Changing a nanobody against the phosphohistidine phosphatase SixA

The target is the bacterial phosphohistidine phosphatase SixA.

Target sequence: MTRRLYLLRHAKSSRDDPQLDDHERPLAPRGRKAARATARWIEEHGVRPDLVLCSSAARARATLDRVLPALGGPRVRVEPGLYHASANDLLERVRALPDEAAAVMLIGHNPGLQELARLLAPPGPATFPTGALATLETGVACWSALAAGGATLTALVLPRALRPD

Starting nanobody, numbered sequentially along its chain: QVQLQESGGGLVQAGGSLRLSCAASGSTFRIEVGGWYRQAPGKQREFVAISLTSFTYYAGSVKGRFTISRDNAKNTVYLQMNSLEPEDTAVYYCNVLIGNKDYWGQGTQVTVSA

Here is the predicted structure of the unmutated complex.
Amino acid sequence: MTRRLYLLRHAKSSRDDPQLDDHERPLAPRGRKAARATARWIEEHGVRPDLVLCSSAARARATLDRVLPALGGPRVRVEPGLYHASANDLLERVRALPDEAAAVMLIGHNPGLQELARLLAPPGPATFPTGALATLETGVACWSALAAGGATLTALVLPRALRPD
Amino acid sequence: QVQLQESGGGLVQAGGSLRLSCAASGSTFRIEVGGWYRQAPGKQREFVAISLTSFTYYAGSVKGRFTISRDNAKNTVYLQMNSLEPEDTAVYYCNVLIGNKDYWGQGTQVTVSA
């Protein structure tokens, strides 16, 4: 049985309004465009998680909104604990995932997402820019058995490599 | 051009210690992530230890015996290996992330005799 963990870094955010808290920063126009390209890639390549966990940050939720139509109807949870979660926080959360969800997507932030990918599938991605999507595969019988080195990086999608629209 | 200089390997008796070093030169960027991997004869390369931004992680087989550390002023990653066992015998490779690119050392032999 192959379990899949999809790691999606939120798309590029705007810093145009310096009075907004970081948590509330919206996507930039380039970020909205990149998220659409990622959604097309998701649809074309059949990325179909059973469950999506999304950071509560506005930029993460806006990224989710743009990819969700391509994901094939997953359960969705918005979780404040993913906001700027460390790699260790993320690993603990992944190890607590329901075992009936064989494919799960996390939408979150760096450095936690990149470091989680490098921890689980070392050496992992050297770059993980906004909008990047990594696919990790593991043969563990349950999520609580997932540990450092226990996965393989099978795909890495970088937004700059995707065709616009 | 980034160059890695690995050192510290050699022959040691079981129970002994070695300290591996991996120094990066030729870049103005610091090491962002450092790690150590090893490959025994006839086996696939396996993860040993990784130093992330705020955390370190170890393979279960070396946890408690090995310690990864960094000296940012020297742009160097270390692996302190204590309580060495014959099954630790392998070629050890450092891996470093600098400026969005991974670099690999040429490898250093560690041989642990019974």
């Amino acid at each position: 049985m192959t379990r899949r963990l999809y790691l999606l870094r939120h798309a590029k955010s705007s810093r145009d309004d310096p009075q907004l808290d970081d948590h509330e920063r919206p996507l930039a126009p380039r970020g909205r465009k990149a998220a659409r390209a990622t959604a097309r890639w998701i649809e074309e390549h059949g990325v179909r998680p059973d469950l999506v966990l999304c950071s509560s940050a506005a930029r993460a939720r806006a990224t989710l909104d743009r990819v969700l139509p391509a994901l094939g109807g997953p359960r969705v949870r918005v979780e404040p604990g993913l906001y700027h979660a460390s790699a260790n926080d993320l690993l603990e959360r992944v190890r607590a995932l329901p075992d009936e969800a064989a494919a799960v997507m996390l939408i979150g932030h760096n450095p936690g997402l990149q470091e989680l990918a490098r921890l689980l599938a070392p050496p992992g991605p050297a770059t993980f820019p906004t909008g990047a999507l990594a696919t990790l595969e593991t043969g563990v019988a349950c999520w609580s058995a997932l540990a450092a080195g226990g996965a393989t990086l099978t795909a890495l999608v970088l937004p700059r490599a995707l065709r616009p629209d | 051009q980034v160059q890695l200089q690995e050192s510290g390997g050699g022959l040691v008796q079981a129970g002994g210690s070695l300290r591996l070093s991996c120094a990066a030169s030729g870049s103005t960027f610091r090491i962002e992530v450092g790690g150590w991997y090893r490959q025994a004869p006839g086996k696939q390369r396996e993860f040993v230890a990784i130093s992330l931004t705020s955390f370190t992680y170890y393979a279960g087989s070396v946890k408690g015996r090995f310690t990864i550390s960094r000296d940012n002023a020297k742009n160097t990653v270390y692996l302190q290996m204590n309580s060495l066992e014959p099954e630790d015998t392998a070629v050890y490779y450092c891996n470093v992330l600098i400026g969005n690119k991974d670099y690999w050392g040429q490898g250093t032999q560690v041989t642990v005799s019974a």

All structures and binding effects described here come from computation rather than measurement.

With Y57M and D102T in the binder, predicted binding falls. In the starting design, Y57 in CDR2 hydrogen-bonds to target N88 and rests against target L119, while D102 in CDR3 forms a salt bridge with target R118. Methionine lacks the hydroxyl and threonine lacks the charge, so either change could be responsible. The starting nanobody remains the working design.

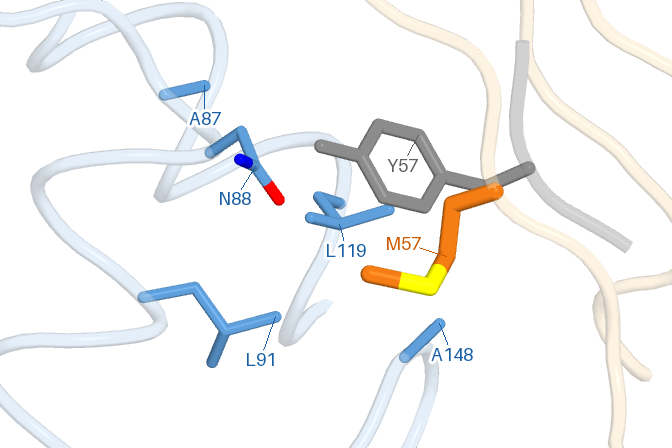
Y57M is shown with target A87, N88, L91, L119 and A148, with the old side chain gray, the new one orange and target residues blue. Each close-up shows one of several predicted models, with close polar atoms joined by dashes; some don't hold up in repeat predictions, and the text doesn't count them.

Combining F55D with L97A probably impairs binding. Binder F55 in CDR2 lies against target S86 and N88, and binder L97 in CDR3 against target R118 and A126. Both changes remove nonpolar surface, a plausible cost, but the candidate cannot be placed reliably enough to show its new contacts.

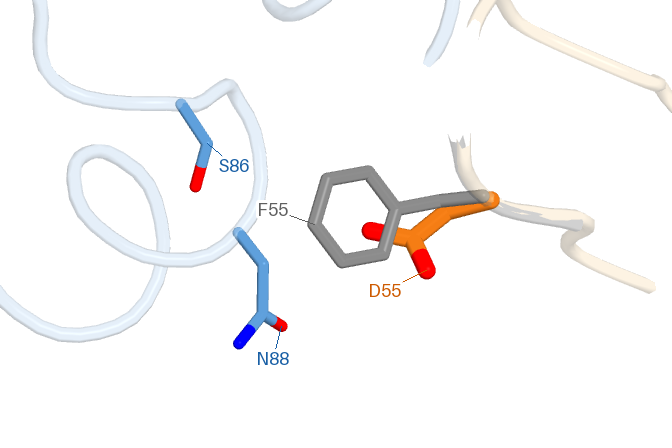
F55D is shown with target S86 and N88.

The binder bearing V33S and F55Y is predicted to engage the target far more tightly than the working design does. In CDR1, V33 only grazes target R118, whereas the serine hydroxyl hydrogen-bonds to it. Binder Y55 keeps an aromatic ring against target N88, though no longer against S86. Elsewhere, binder F47 gains contact with target G149, and binder L52 with target L119. The new hydrogen bond is an attractive explanation, but the changes arrive together and neither can take the credit alone. Both enter the working design.

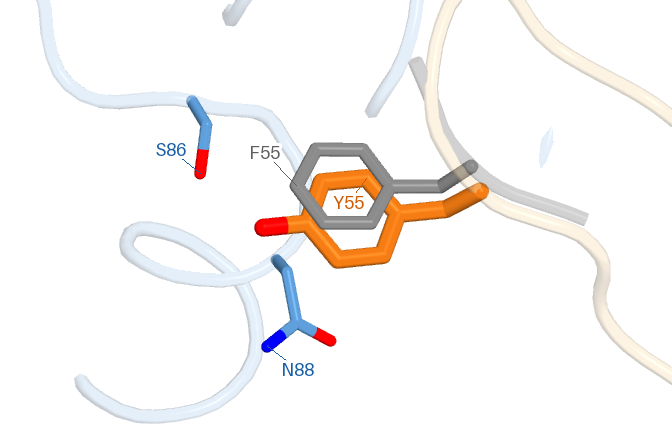
F55Y is shown with target S86 and N88.

Here L52Y is examined, and modelled binding is greatly diminished by it. Binder L52 in CDR2 sits against E115 and L119 on a target helix. The tyrosine candidate has no dependable placement, but a long, rigid ring may be too much for a space that accommodates leucine.

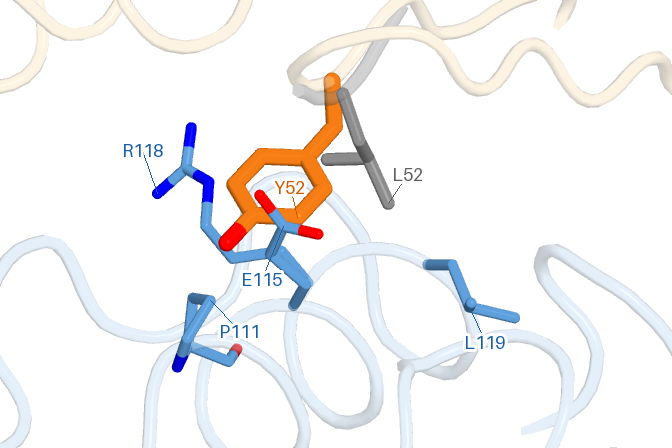
L52Y is laid onto the earlier design's pose beside target P111, E115, R118 and L119.

With T53A and Y57R in place, computed binding falls sharply. Binder T53 in CDR2 hydrogen-bonds to target E115 through both backbone and side chain, while binder Y57 bonds to target N88 and lies against L119 and A148. Alanine removes a hydroxyl, and arginine would bring charge to a partly nonpolar patch. Either could hurt, although the new contacts are uncertain.

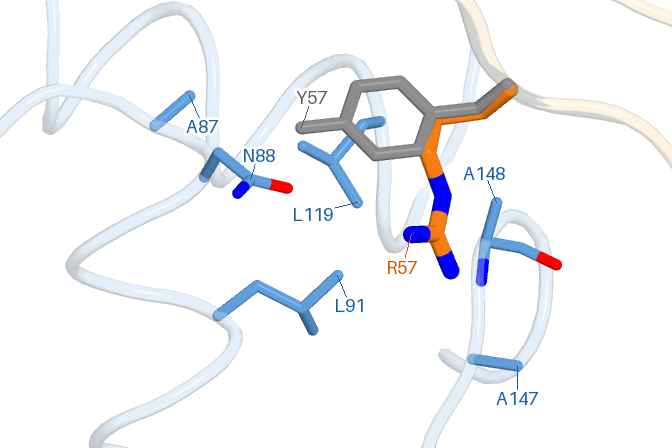
Y57R is laid onto the earlier design's pose beside target A87, N88, L91, L119, A147 and A148.

K101A is expected to impair binding severely. This CDR3 position only brushes target A126, whether it holds lysine or alanine, so the contacts do not explain the loss. Even a residue at the margin of an interface may matter, and the working design keeps K101.

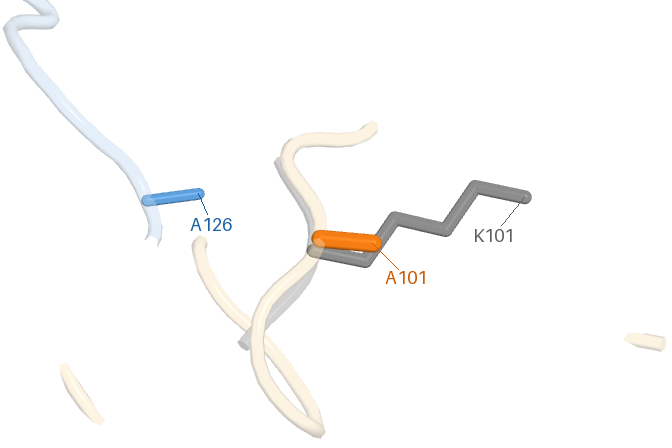
K101A is shown with target A126.

The binder bearing L97A and N100F is modelled to engage the target far less tightly than the working design does. Within CDR3, L97 leans on target R118 and A126, while N100 just reaches A126. The candidate's arrangement is unclear. Alanine may give up useful packing, phenylalanine may be awkward at the edge of the site, or both.

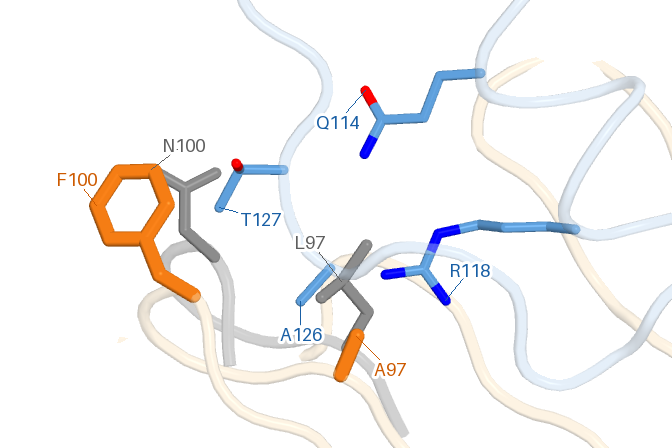
L97A and N100F are shown with target Q114, R118, A126 and T127.

Next L52R and Y57M are examined, and predicted binding is much diminished. Binder L52 and Y57 both rest on target L119, and the tyrosine also hydrogen-bonds to target N88. Arginine might in principle pair with nearby target E115, but no trustworthy structure emerges to support that. Disturbing the nonpolar cover over L119 or losing the bond to N88 could account for the result.

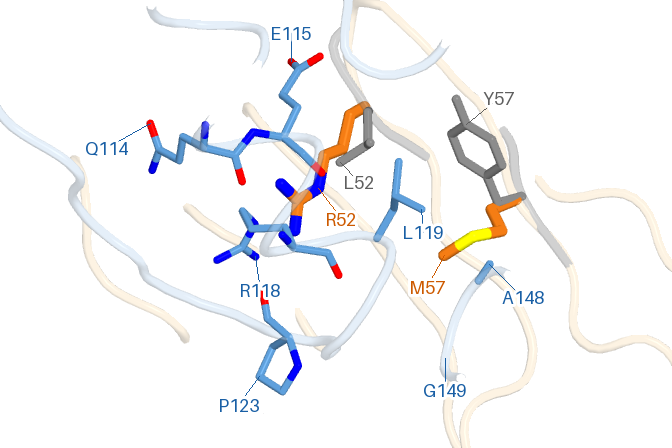
L52R and Y57M are laid onto the earlier design's pose beside target Q114, E115, R118, L119, P123, A148 and G149.

With Y55L in place, modelled binding drops steeply. Binder Y55 lies against target N88, and where the leucine would sit is uncertain. Because this change comes alone, it suggests that hydrophobicity is not enough here: a flat ring may suit the planar amide of N88 better than a branched side chain does.

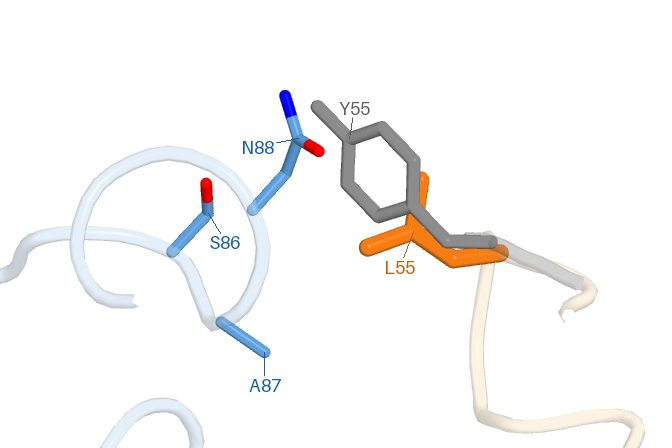
Y55L is shown with target S86, A87 and N88.

Y55V together with N100S is predicted to impair binding greatly. Valine scarcely reaches target N88, where tyrosine makes close contact, and serine only skims target A126 and T127. Binder Y57 gains contact with target L91 and binder N95 a hydrogen bond to target R118, while binder F47 loses target G149. The gains evidently do not compensate. The result fits a preference for a ring at position 55, though N100S may contribute.

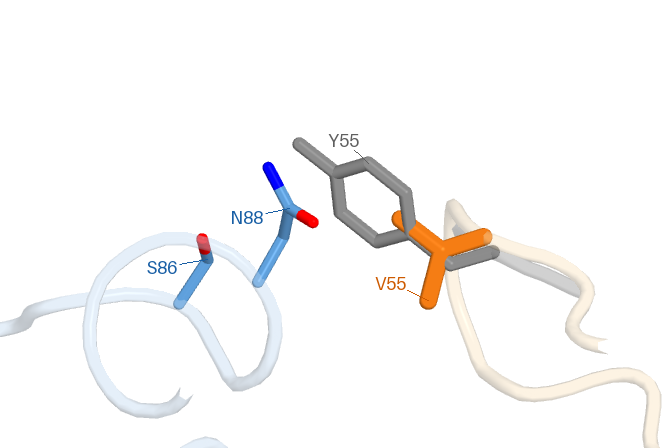
Y55V is shown with target S86 and N88.

The binder bearing S54K is computed to engage the target more tightly than the working design does. Neither serine nor lysine at this CDR2 position makes a lasting contact with the target, so the contacts leave the gain unexplained. An effect on loop shape or longer-range electrostatics is conceivable. S54K joins V33S and F55Y in the working design.

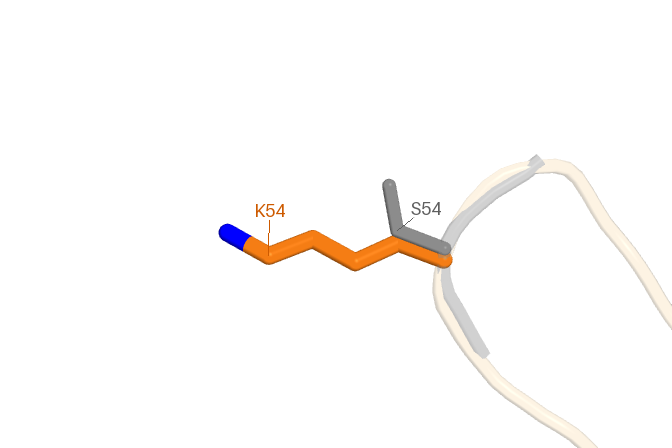
S54K is shown with no target residue close enough to be drawn.

Here K101D is examined, and expected binding is greatly diminished by it. Binder K101 makes only glancing contact with target A126, and the aspartate candidate cannot be positioned with confidence. Since alanine also fares badly, losing the lysine may matter more than gaining a negative charge, for reasons the contacts do not reveal.

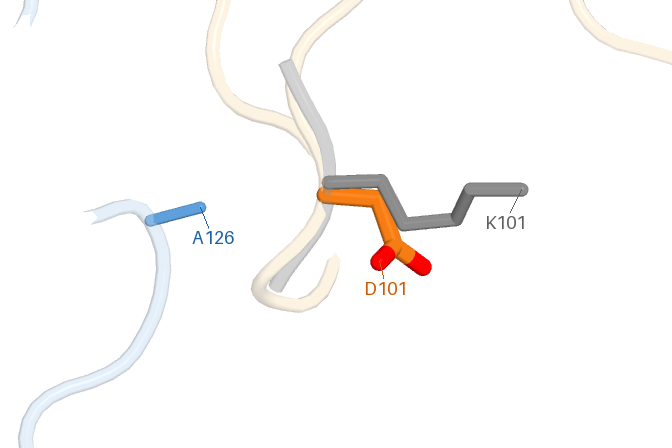
K101D is laid onto the earlier design's pose beside target A126.

With N95K and N100S in place, predicted binding falls a long way. Binder N95 in CDR3 lightly touches target R118 and P123, as binder N100 does target A126. Lysine could crowd R118 and repel its positive charge, although the new geometry is unresolved. N100S also appears in an earlier unfavorable candidate, so the blame cannot be assigned to lysine alone.

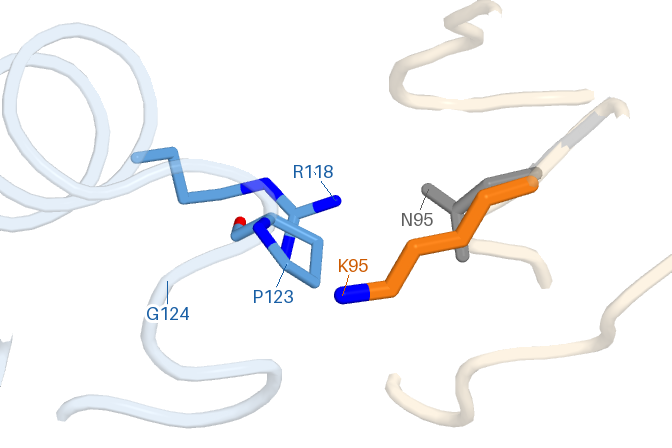
N95K is laid onto the earlier design's pose beside target R118, P123 and G124.

Pairing Y58N with D102Y probably makes little difference to binding. Binder position 58 in CDR2 grazes target A148 either way. Binder Y102 gives up the salt bridge with target R118 and instead lies along the target loop from P123 to A126, hydrogen-bonding to the backbone of P123, G124 and P125. Target R118 gains a salt bridge with binder E32 and contact with binder L52 but loses binder L97, and binder W104 leaves target P123. Gains and losses appear to cancel, and neither change is carried forward.

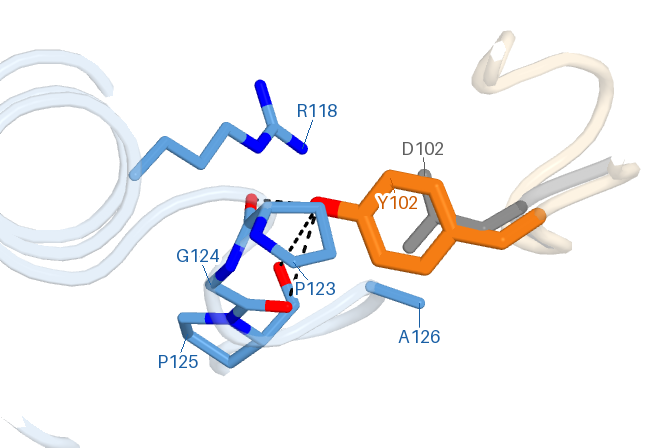
D102Y is shown with target R118, P123, G124, P125 and A126.

The binder bearing T53I and Y55F is predicted to hold the target far less tightly than the working design does. Isoleucine keeps the backbone hydrogen bond to target E115 and rests against P111 and E115, but the side-chain bond is gone. Phenylalanine lies against target S86 and N88. Placing a nonpolar group beside a carboxylate is a likely cost, yet each change removes a hydroxyl and their effects cannot be separated.

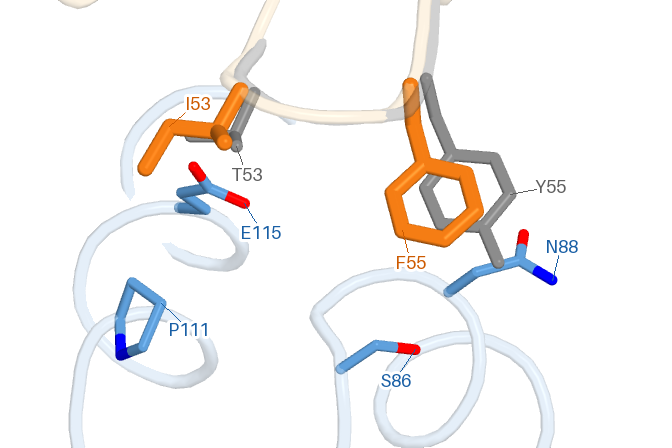
T53I and Y55F are shown with target S86, N88, P111 and E115.

Y55L is now examined with K54 present, and computed binding is greatly diminished by it. This time leucine does settle against target N88, as tyrosine does. Simply touching that residue therefore seems insufficient, which points to the shape of the ring, its hydroxyl or both. The working design keeps Y55.

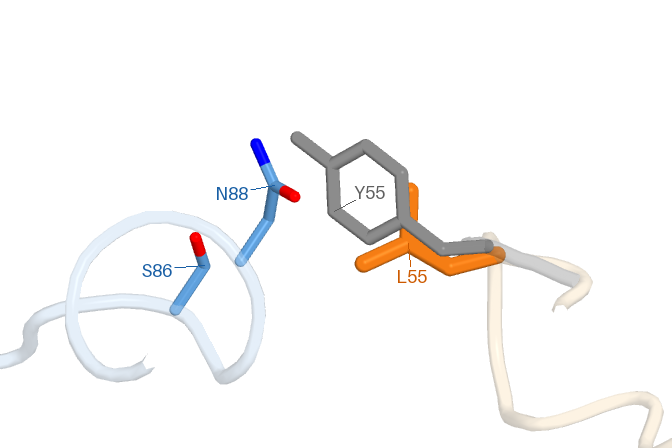
Y55L is shown with target S86 and N88.

The best design overall carries V33S, S54K and F55Y. It is predicted to bind far better than the starting nanobody, and its interface is modelled with confidence.

Final sequence: QVQLQESGGGLVQAGGSLRLSCAASGSTFRIESGGWYRQAPGKQREFVAISLTKYTYYAGSVKGRFTISRDNAKNTVYLQMNSLEPEDTAVYYCNVLIGNKDYWGQGTQVTVSA

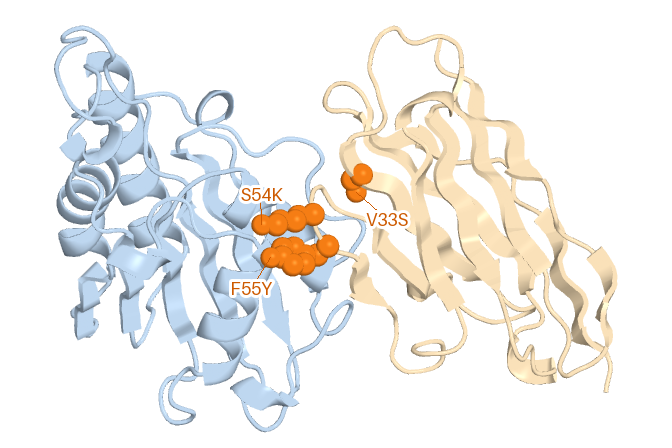
The whole final complex is shown with the target pale blue, the binder pale orange and the side chains that differ from the start as orange spheres.

The predictions favor a binder that surrounds target R118 with both polar and nonpolar partners: a small hydroxyl side chain at binder position 33, an acid at 102, and the aliphatic I50 and L97. Tyrosine at 102 appears tolerable in a candidate where binder E32 takes over the salt bridge. In CDR2, they favor leucine at 52 against target E115 and L119, threonine at 53 bonding to E115, and tyrosines at 55 and 57 around target N88. The binder's framework aromatics Y37, F47 and W104, whose replacement is untested, together cover target P122, P123, A148 and G149. Lysines at binder positions 54 and 101 are also favored, without an evident contact to explain why.

The clearest things to avoid in the binder are tyrosine at 52, leucine at 55, and alanine or aspartate at 101. Less directly, because the evidence comes from paired changes, the predictions also discourage removing the hydroxyl of T53, replacing Y57, trimming L97, or putting a positive charge at 95 beside target R118.